Biochemist: The target is the bacterial D,D-heptose 1,7-bisphosphate phosphatase: MANELSAAVFIDRDGTIIEDADYCSHPKQVKVLPGVPEALRRLRSKGFKLIVITNQSGIGRGFFTVDEYRSVESEVSRQLGHGLIDATYFCPDVPGQHSSHRKPSPGMILQAKRDYQIDLTRSFFIGDKEIDVECGRNAGVRTIRVQTGFDRDISGSAADWTTKDLPAAAQIILGQRL

The starting minibinder is: MKKKYFKIKEFEYDDPGDGTVTSYWVVVEVDEDGNVVGYPPHPFSTNDEEVAKRRLEYWEELEEEKQKKQ

The two are predicted to dock like this:
Amino acid sequence: MANELSAAVFIDRDGTIIEDADYCSHPKQVKVLPGVPEALRRLRSKGFKLIVITNQSGIGRGFFTVDEYRSVESEVSRQLGHGLIDATYFCPDVPGQHSSHRKPSPGMILQAKRDYQIDLTRSFFIGDKEIDVECGRNAGVRTIRVQTGFDRDISGSAADWTTKDLPAAAQIILGQRL
Amino acid sequence: MKKKYFKIKEFEYDDPGDGTVTSYWVVVEVDEDGNVVGYPPHPFSTNDEEVAKRRLEYWEELEEEKQKKQ
């Protein structure tokens, strides 16, 4: 048999994995949300690749550097458990700039698909903003919107599911036939 | 015009309890002396060295194509 492609859970960072800190630029601002590490471990135990997809316009705006961003990414990794996240894709482009990768463009998802040999039809995107839902839909990935970010009004969302937080989203995913 | 050089760079995390080392990898742009001078477009990090190597090959191939057009 030919090698099977992997399924992935694509995940927004700010407002989904960690508390949204509005241009988070320092490790002291990182606060992983309750239950997230355990939920991610359950997803990994079922064979999902765990891939972070995050817009970081603070870099393009000059509010912080790639090195400052990397220090935040390192602290997120420490609080989750190093190695739990397979990959993090970030986009420094500012809103309104021509960008093939800034969400809701699917560019970062499509890059991850190539890098990890992902079957998008068996994959999910978890995020707290409608641009995450749009990004997932543009890539052909099933979408789950959570209410842990700044914009908690999910009425009218185009997501395939809406739920409270990432742990609840993981329960939905784990209940699906793969 | 001027050829760009790339390499993968490893970041290690030590577990103080048992000495386990966890790594992640990025692709960086380097000068002719090997010093990091930047990052290629569409940055990412990965816990899989082979994924990083495939991305390195991608940037090297694009650079070779640019040199052929010169």

Structural biologist: All structures and effects discussed here come from a structural model, so they are plausible predictions that no measurement has checked.

Biochemist: What does Tyr24 to Trp do? It lies in the binder's second strand, with no consistent target contact.

Structural biologist: That mutant ranks worse. Trp only grazes the target's Glu73 and Ser77, so its bulk probably adds little useful packing.

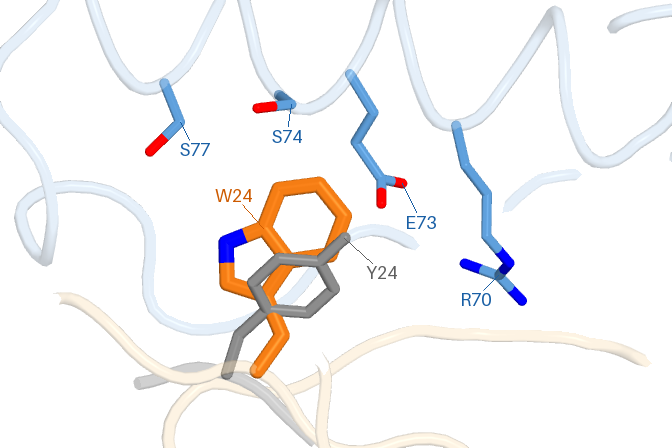
Tyr24 to Trp near the target's Glu73 and Ser77, with the old side chain gray, the new one orange and target residues blue. Throughout, dashed lines are the polar contacts of just the one model drawn; the description keeps to bonds found in a majority of the models.

Biochemist: And Phe44 to Trp? This third-strand residue rests against the target's Tyr89.

Structural biologist: A large predicted loss. The model finds no reliable binding arrangement, perhaps because the bigger ring does not fit.

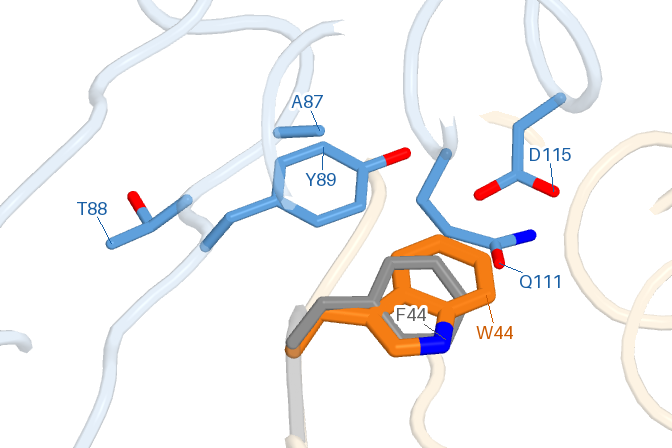
Phe44 to Trp beside the target's Thr88 and Tyr89.

Biochemist: Take Tyr24 to Ala, His42 to Ala and Pro43 to Leu. In the binder's loop, His42 touches the target's His101, while Pro43 meets Phe90 and Pro92 and makes a backbone hydrogen bond to Phe90.

Structural biologist: Together they are expected to reduce affinity. Leu keeps proline's contacts, and Ala42 touches His101 and Gln111, so the contacts don't explain it. Losing proline's rigidity might matter, but no mutation is isolated.

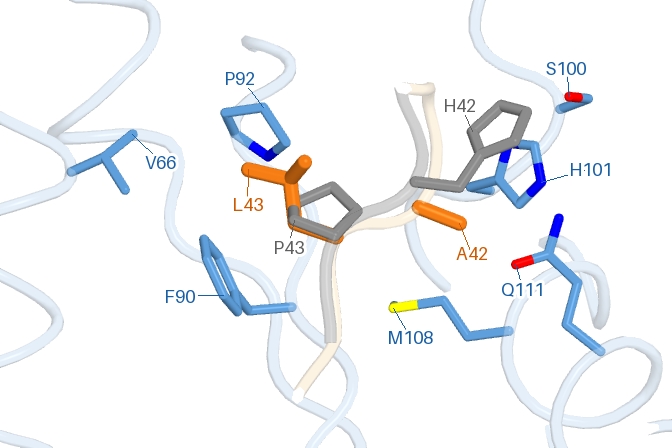
Pro43 to Leu and His42 to Ala near the target's Phe90, Pro92 and His101.

Biochemist: What about Phe44 to Leu, Asn47 to Gln and Arg54 to Gln? Phe44 contacts the target's Tyr89, loop residue Asn47 hydrogen-bonds to Gly83 and Asp86, and helical Arg54 to Asp115's backbone.

Structural biologist: This ranks far worse, with no dependable complex predicted. Both mutants replacing Phe44 fare badly, suggesting its shape matters, though the other mutations could contribute here.

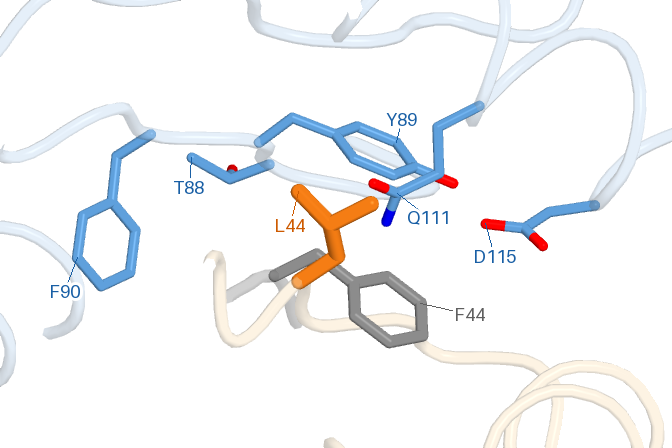
Phe44 to Leu, superimposed on the incumbent's pose, near the target's Tyr89 and Phe90.

Biochemist: Suppose His42, against the target's His101, goes to Ser alone.

Structural biologist: That is predicted to be neutral. Ser hydrogen-bonds to His101 and touches Gln111, apparently compensating for the ring. The starting design remains the incumbent.

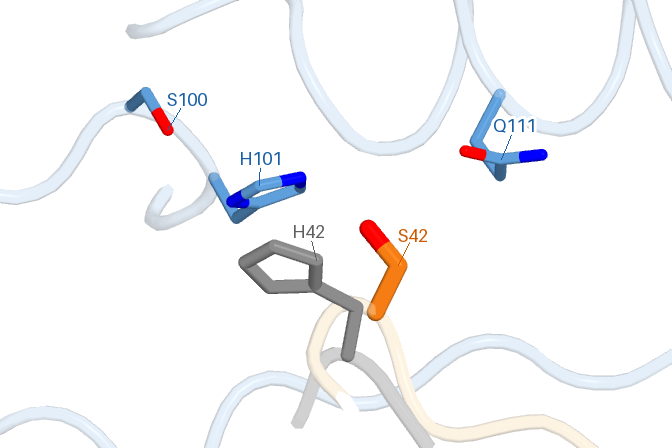
His42 to Ser with the target's His101 and Gln111.

Biochemist: How about Asn47 to Arg? Asn bonds to the target's Gly83 backbone and to Asp86, including backbone to backbone.

Structural biologist: A predicted gain, making this the incumbent. Arg drops one hydrogen bond to Asp86 but keeps the backbone links and lies along Gly83, Ile85 and Asp86. That broader packing may outweigh having the target's positive Arg44 nearby.

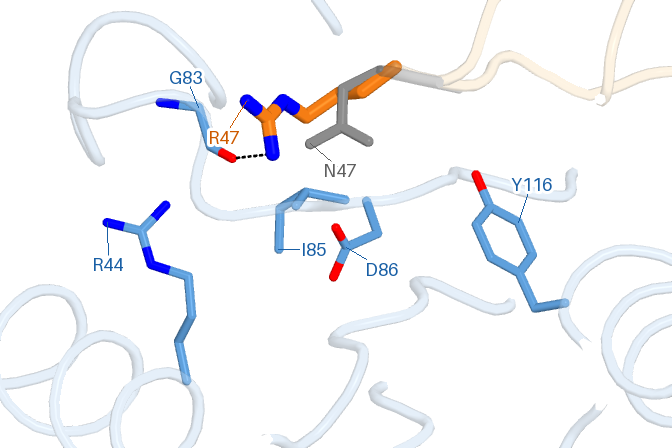
Asn47 to Arg among the target's Arg44, Gly83, Ile85 and Asp86.

Biochemist: And Asp18 to Glu, in a binder loop with no lasting target contact?

Structural biologist: The ranking hardly moves, so the incumbent stays. Glu makes no stable contact either, although binder contacts around the target's His82 rearrange.

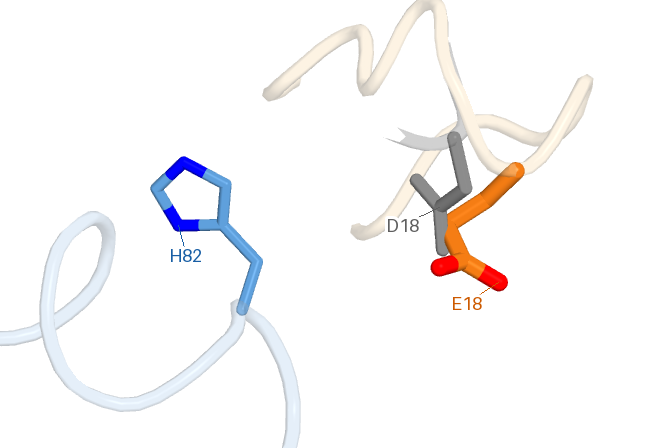
Asp18 to Glu with the target's His82.

Biochemist: Now combine Asp18 to Glu with Thr22 to Val and Tyr39 to Ile. Second-strand Thr22 brushes the target's Gly83, and loop residue Tyr39 sits on Val66.

Structural biologist: This is expected to enhance affinity, and all three carry forward. Val22 packs against the target's His82, Ile39 keeps Val66, and the binder's Tyr13 hydrogen-bonds to Ser74. Glu18 alone was neutral, so the branched hydrophobic residues probably help, but their effects can't be separated.

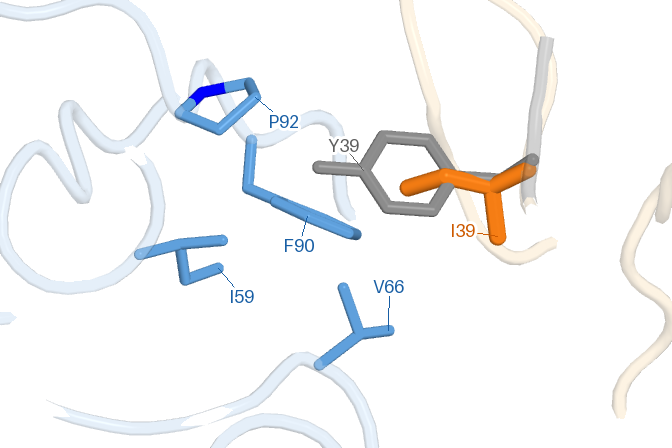
Tyr39 to Ile near the target's Val66 and Phe90.

Biochemist: What of Tyr13 to Ser, Asp14 to Ala and Val22 to Leu? First-strand Tyr13 bonds to the target's Ser74 and contacts His82, which Val22 also meets and Asp14 skims.

Structural biologist: They are predicted to be strongly deleterious. Leu22 retains His82, but Ser13 scarcely reaches Ser74 and Ser77, and Ala14 only grazes Arg78. Losing tyrosine's ring and reach is the likeliest cause, though it isn't tested alone.

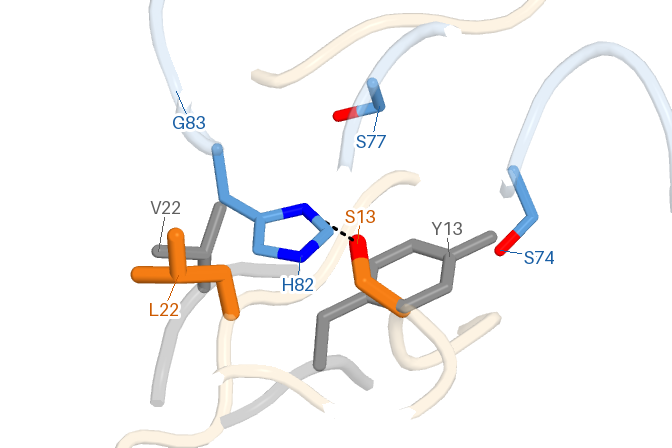
Tyr13 to Ser and Val22 to Leu near the target's Ser74, Ser77 and His82.

Biochemist: In the binder's helix, Val51 nestles against the target's Asp115 and Tyr116. What does Ile do there?

Structural biologist: It ranks better and becomes the incumbent. Ile keeps both partners, and its extra carbon plausibly fills the space more snugly. Elsewhere, the binder's Arg55 forms a salt bridge with Asp115, Phe11 meets Arg70, and His42 hydrogen-bonds to His101.

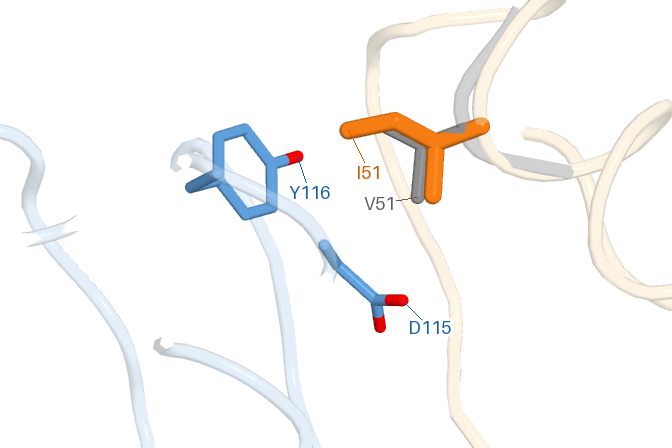
Val51 to Ile against the target's Asp115 and Tyr116.

Biochemist: And Lys9 to Met, a first-strand position with no persistent target contact?

Structural biologist: No real change is predicted. Met doesn't engage the target either, and the incumbent stands.

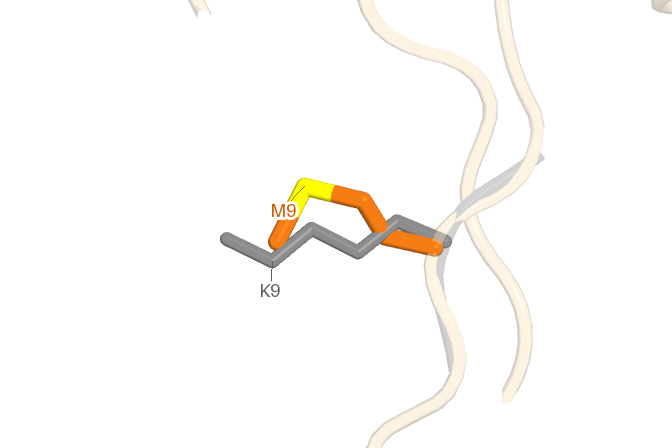
Lys9 to Met, with no target residue close enough to draw.

Biochemist: Loop residue Val36 also lacks a regular partner. What if it becomes Glu?

Structural biologist: It ranks about level and isn't kept. Glu forms a salt bridge with the target's Arg70 but approaches the negative Asp67, while the binder's Val26 loses its Arg70 contact. These effects may cancel.

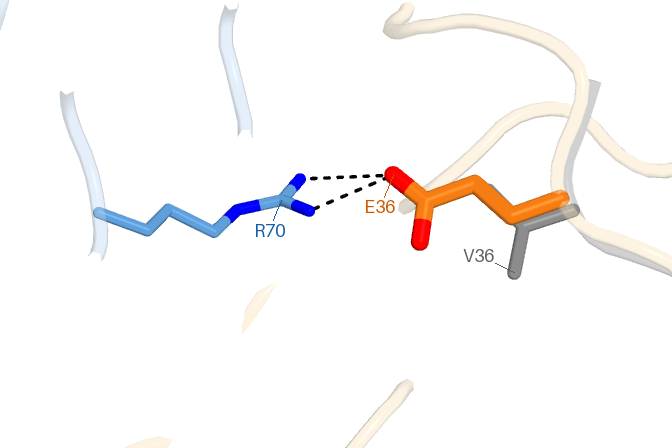
Val36 to Glu with the target's Arg70.

Biochemist: Consider Ser45 to Thr, in the third strand. Ser hydrogen-bonds to the target's Glu73 and pairs with Thr88's backbone.

Structural biologist: The predicted effect is neutral, so Ser stays. Thr preserves both bonds, suggesting either small hydroxyl side chain serves.

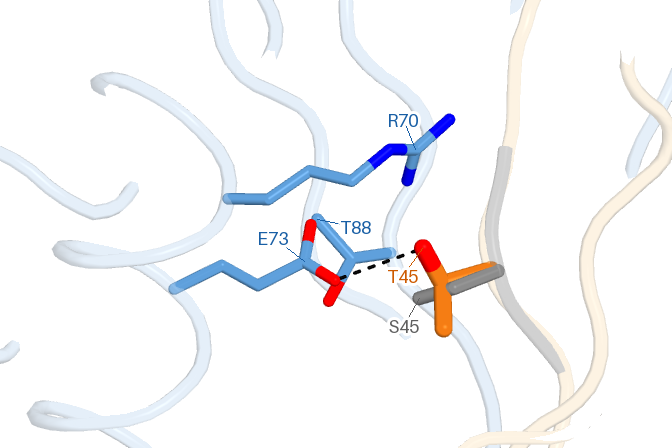
Ser45 to Thr beside the target's Glu73 and Thr88.

Biochemist: What about Arg54 to Asp? In the incumbent, Arg54 only just reaches the target's Asp115.

Structural biologist: It ranks much the same and is set aside. Asp has no consistent contact, so this position seems peripheral enough to tolerate charge reversal.

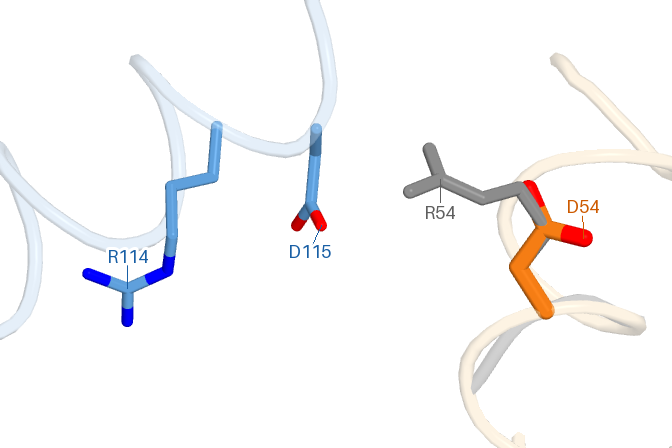
Arg54 to Asp near the target's Arg114 and Asp115.

Biochemist: Take Gly17 to Ile and Asp48 to Ser in the loops, with Glu60 to Arg in the helix. Only Asp48 touches the target, lightly, at Tyr116.

Structural biologist: Neither a gain nor a loss is predicted, and the incumbent holds. Ser48 still skims Tyr116 and the others make no stable contact, which probably explains it.

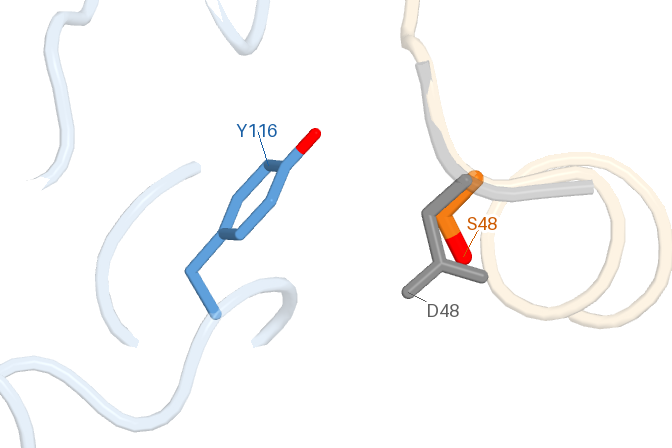
Asp48 to Ser near the target's Tyr116.

Biochemist: And Tyr13 to His, Thr46 to Glu and Arg47 to Ile? Tyr13 engages the target's Ser74 and His82, third-strand Thr46 bonds to Tyr116, and Arg47 holds Gly83 and Asp86.

Structural biologist: Affinity is expected to fall sharply, and the model cannot place the binder with confidence. Three hydrogen-bonding positions change at once, so none can be singled out.

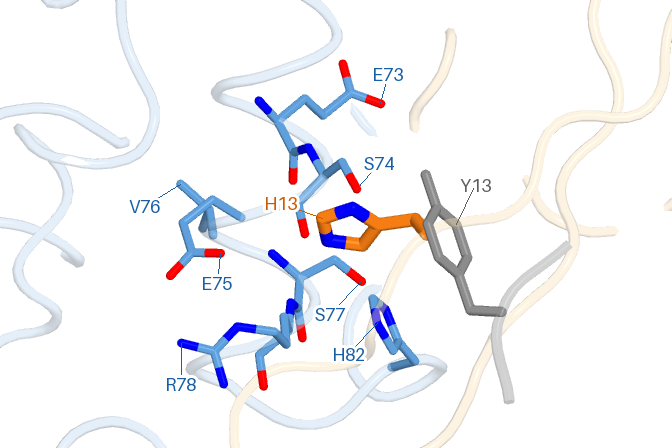
Tyr13 to His, superimposed on the incumbent's pose, near the target's Ser74 and His82.

Biochemist: Which design ranks best overall?

Structural biologist: The one carrying Asp18 to Glu, Thr22 to Val, Tyr39 to Ile, Asn47 to Arg and Val51 to Ile. It ranks far better than the start, with a confidently predicted interface: MKKKYFKIKEFEYDDPGEGTVVSYWVVVEVDEDGNVVGIPPHPFSTRDEEIAKRRLEYWEELEEEKQKKQ

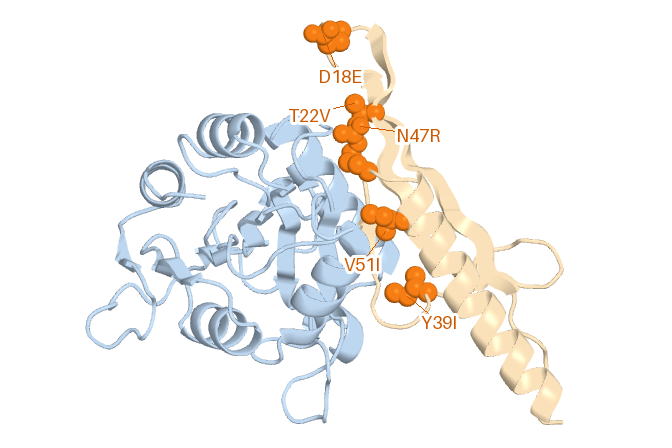
The whole final complex, with the target pale blue, the binder pale orange and side chains that differ from the start as orange spheres.

Biochemist: So what does this target want from a binder?

Structural biologist: The predictions favor backbone pairing from binder positions 43, 45 and 47 to the target's Phe90, Thr88 and Asp86. Along that stretch, they favor Phe44 against Tyr89, Ser or Thr at 45 for Glu73, Thr46 bonded to Tyr116, and a long Arg47 over Gly83 and Asp86.

On one flank, they favor Tyr13 at the target's Ser74 and His82 and, as a pair, Val22 at His82 and Ile39 at Val66 and Phe90. On the other, Ile51 suits Asp115 and Tyr116, with Arg55 supplying a salt bridge. His or Ser serves at binder position 42.

They argue against Trp at binder positions 24 or 44, and against combinations that replace Tyr13, Pro43 or Phe44. Peripheral mutations, even one adding a salt bridge, bring no predicted benefit on their own.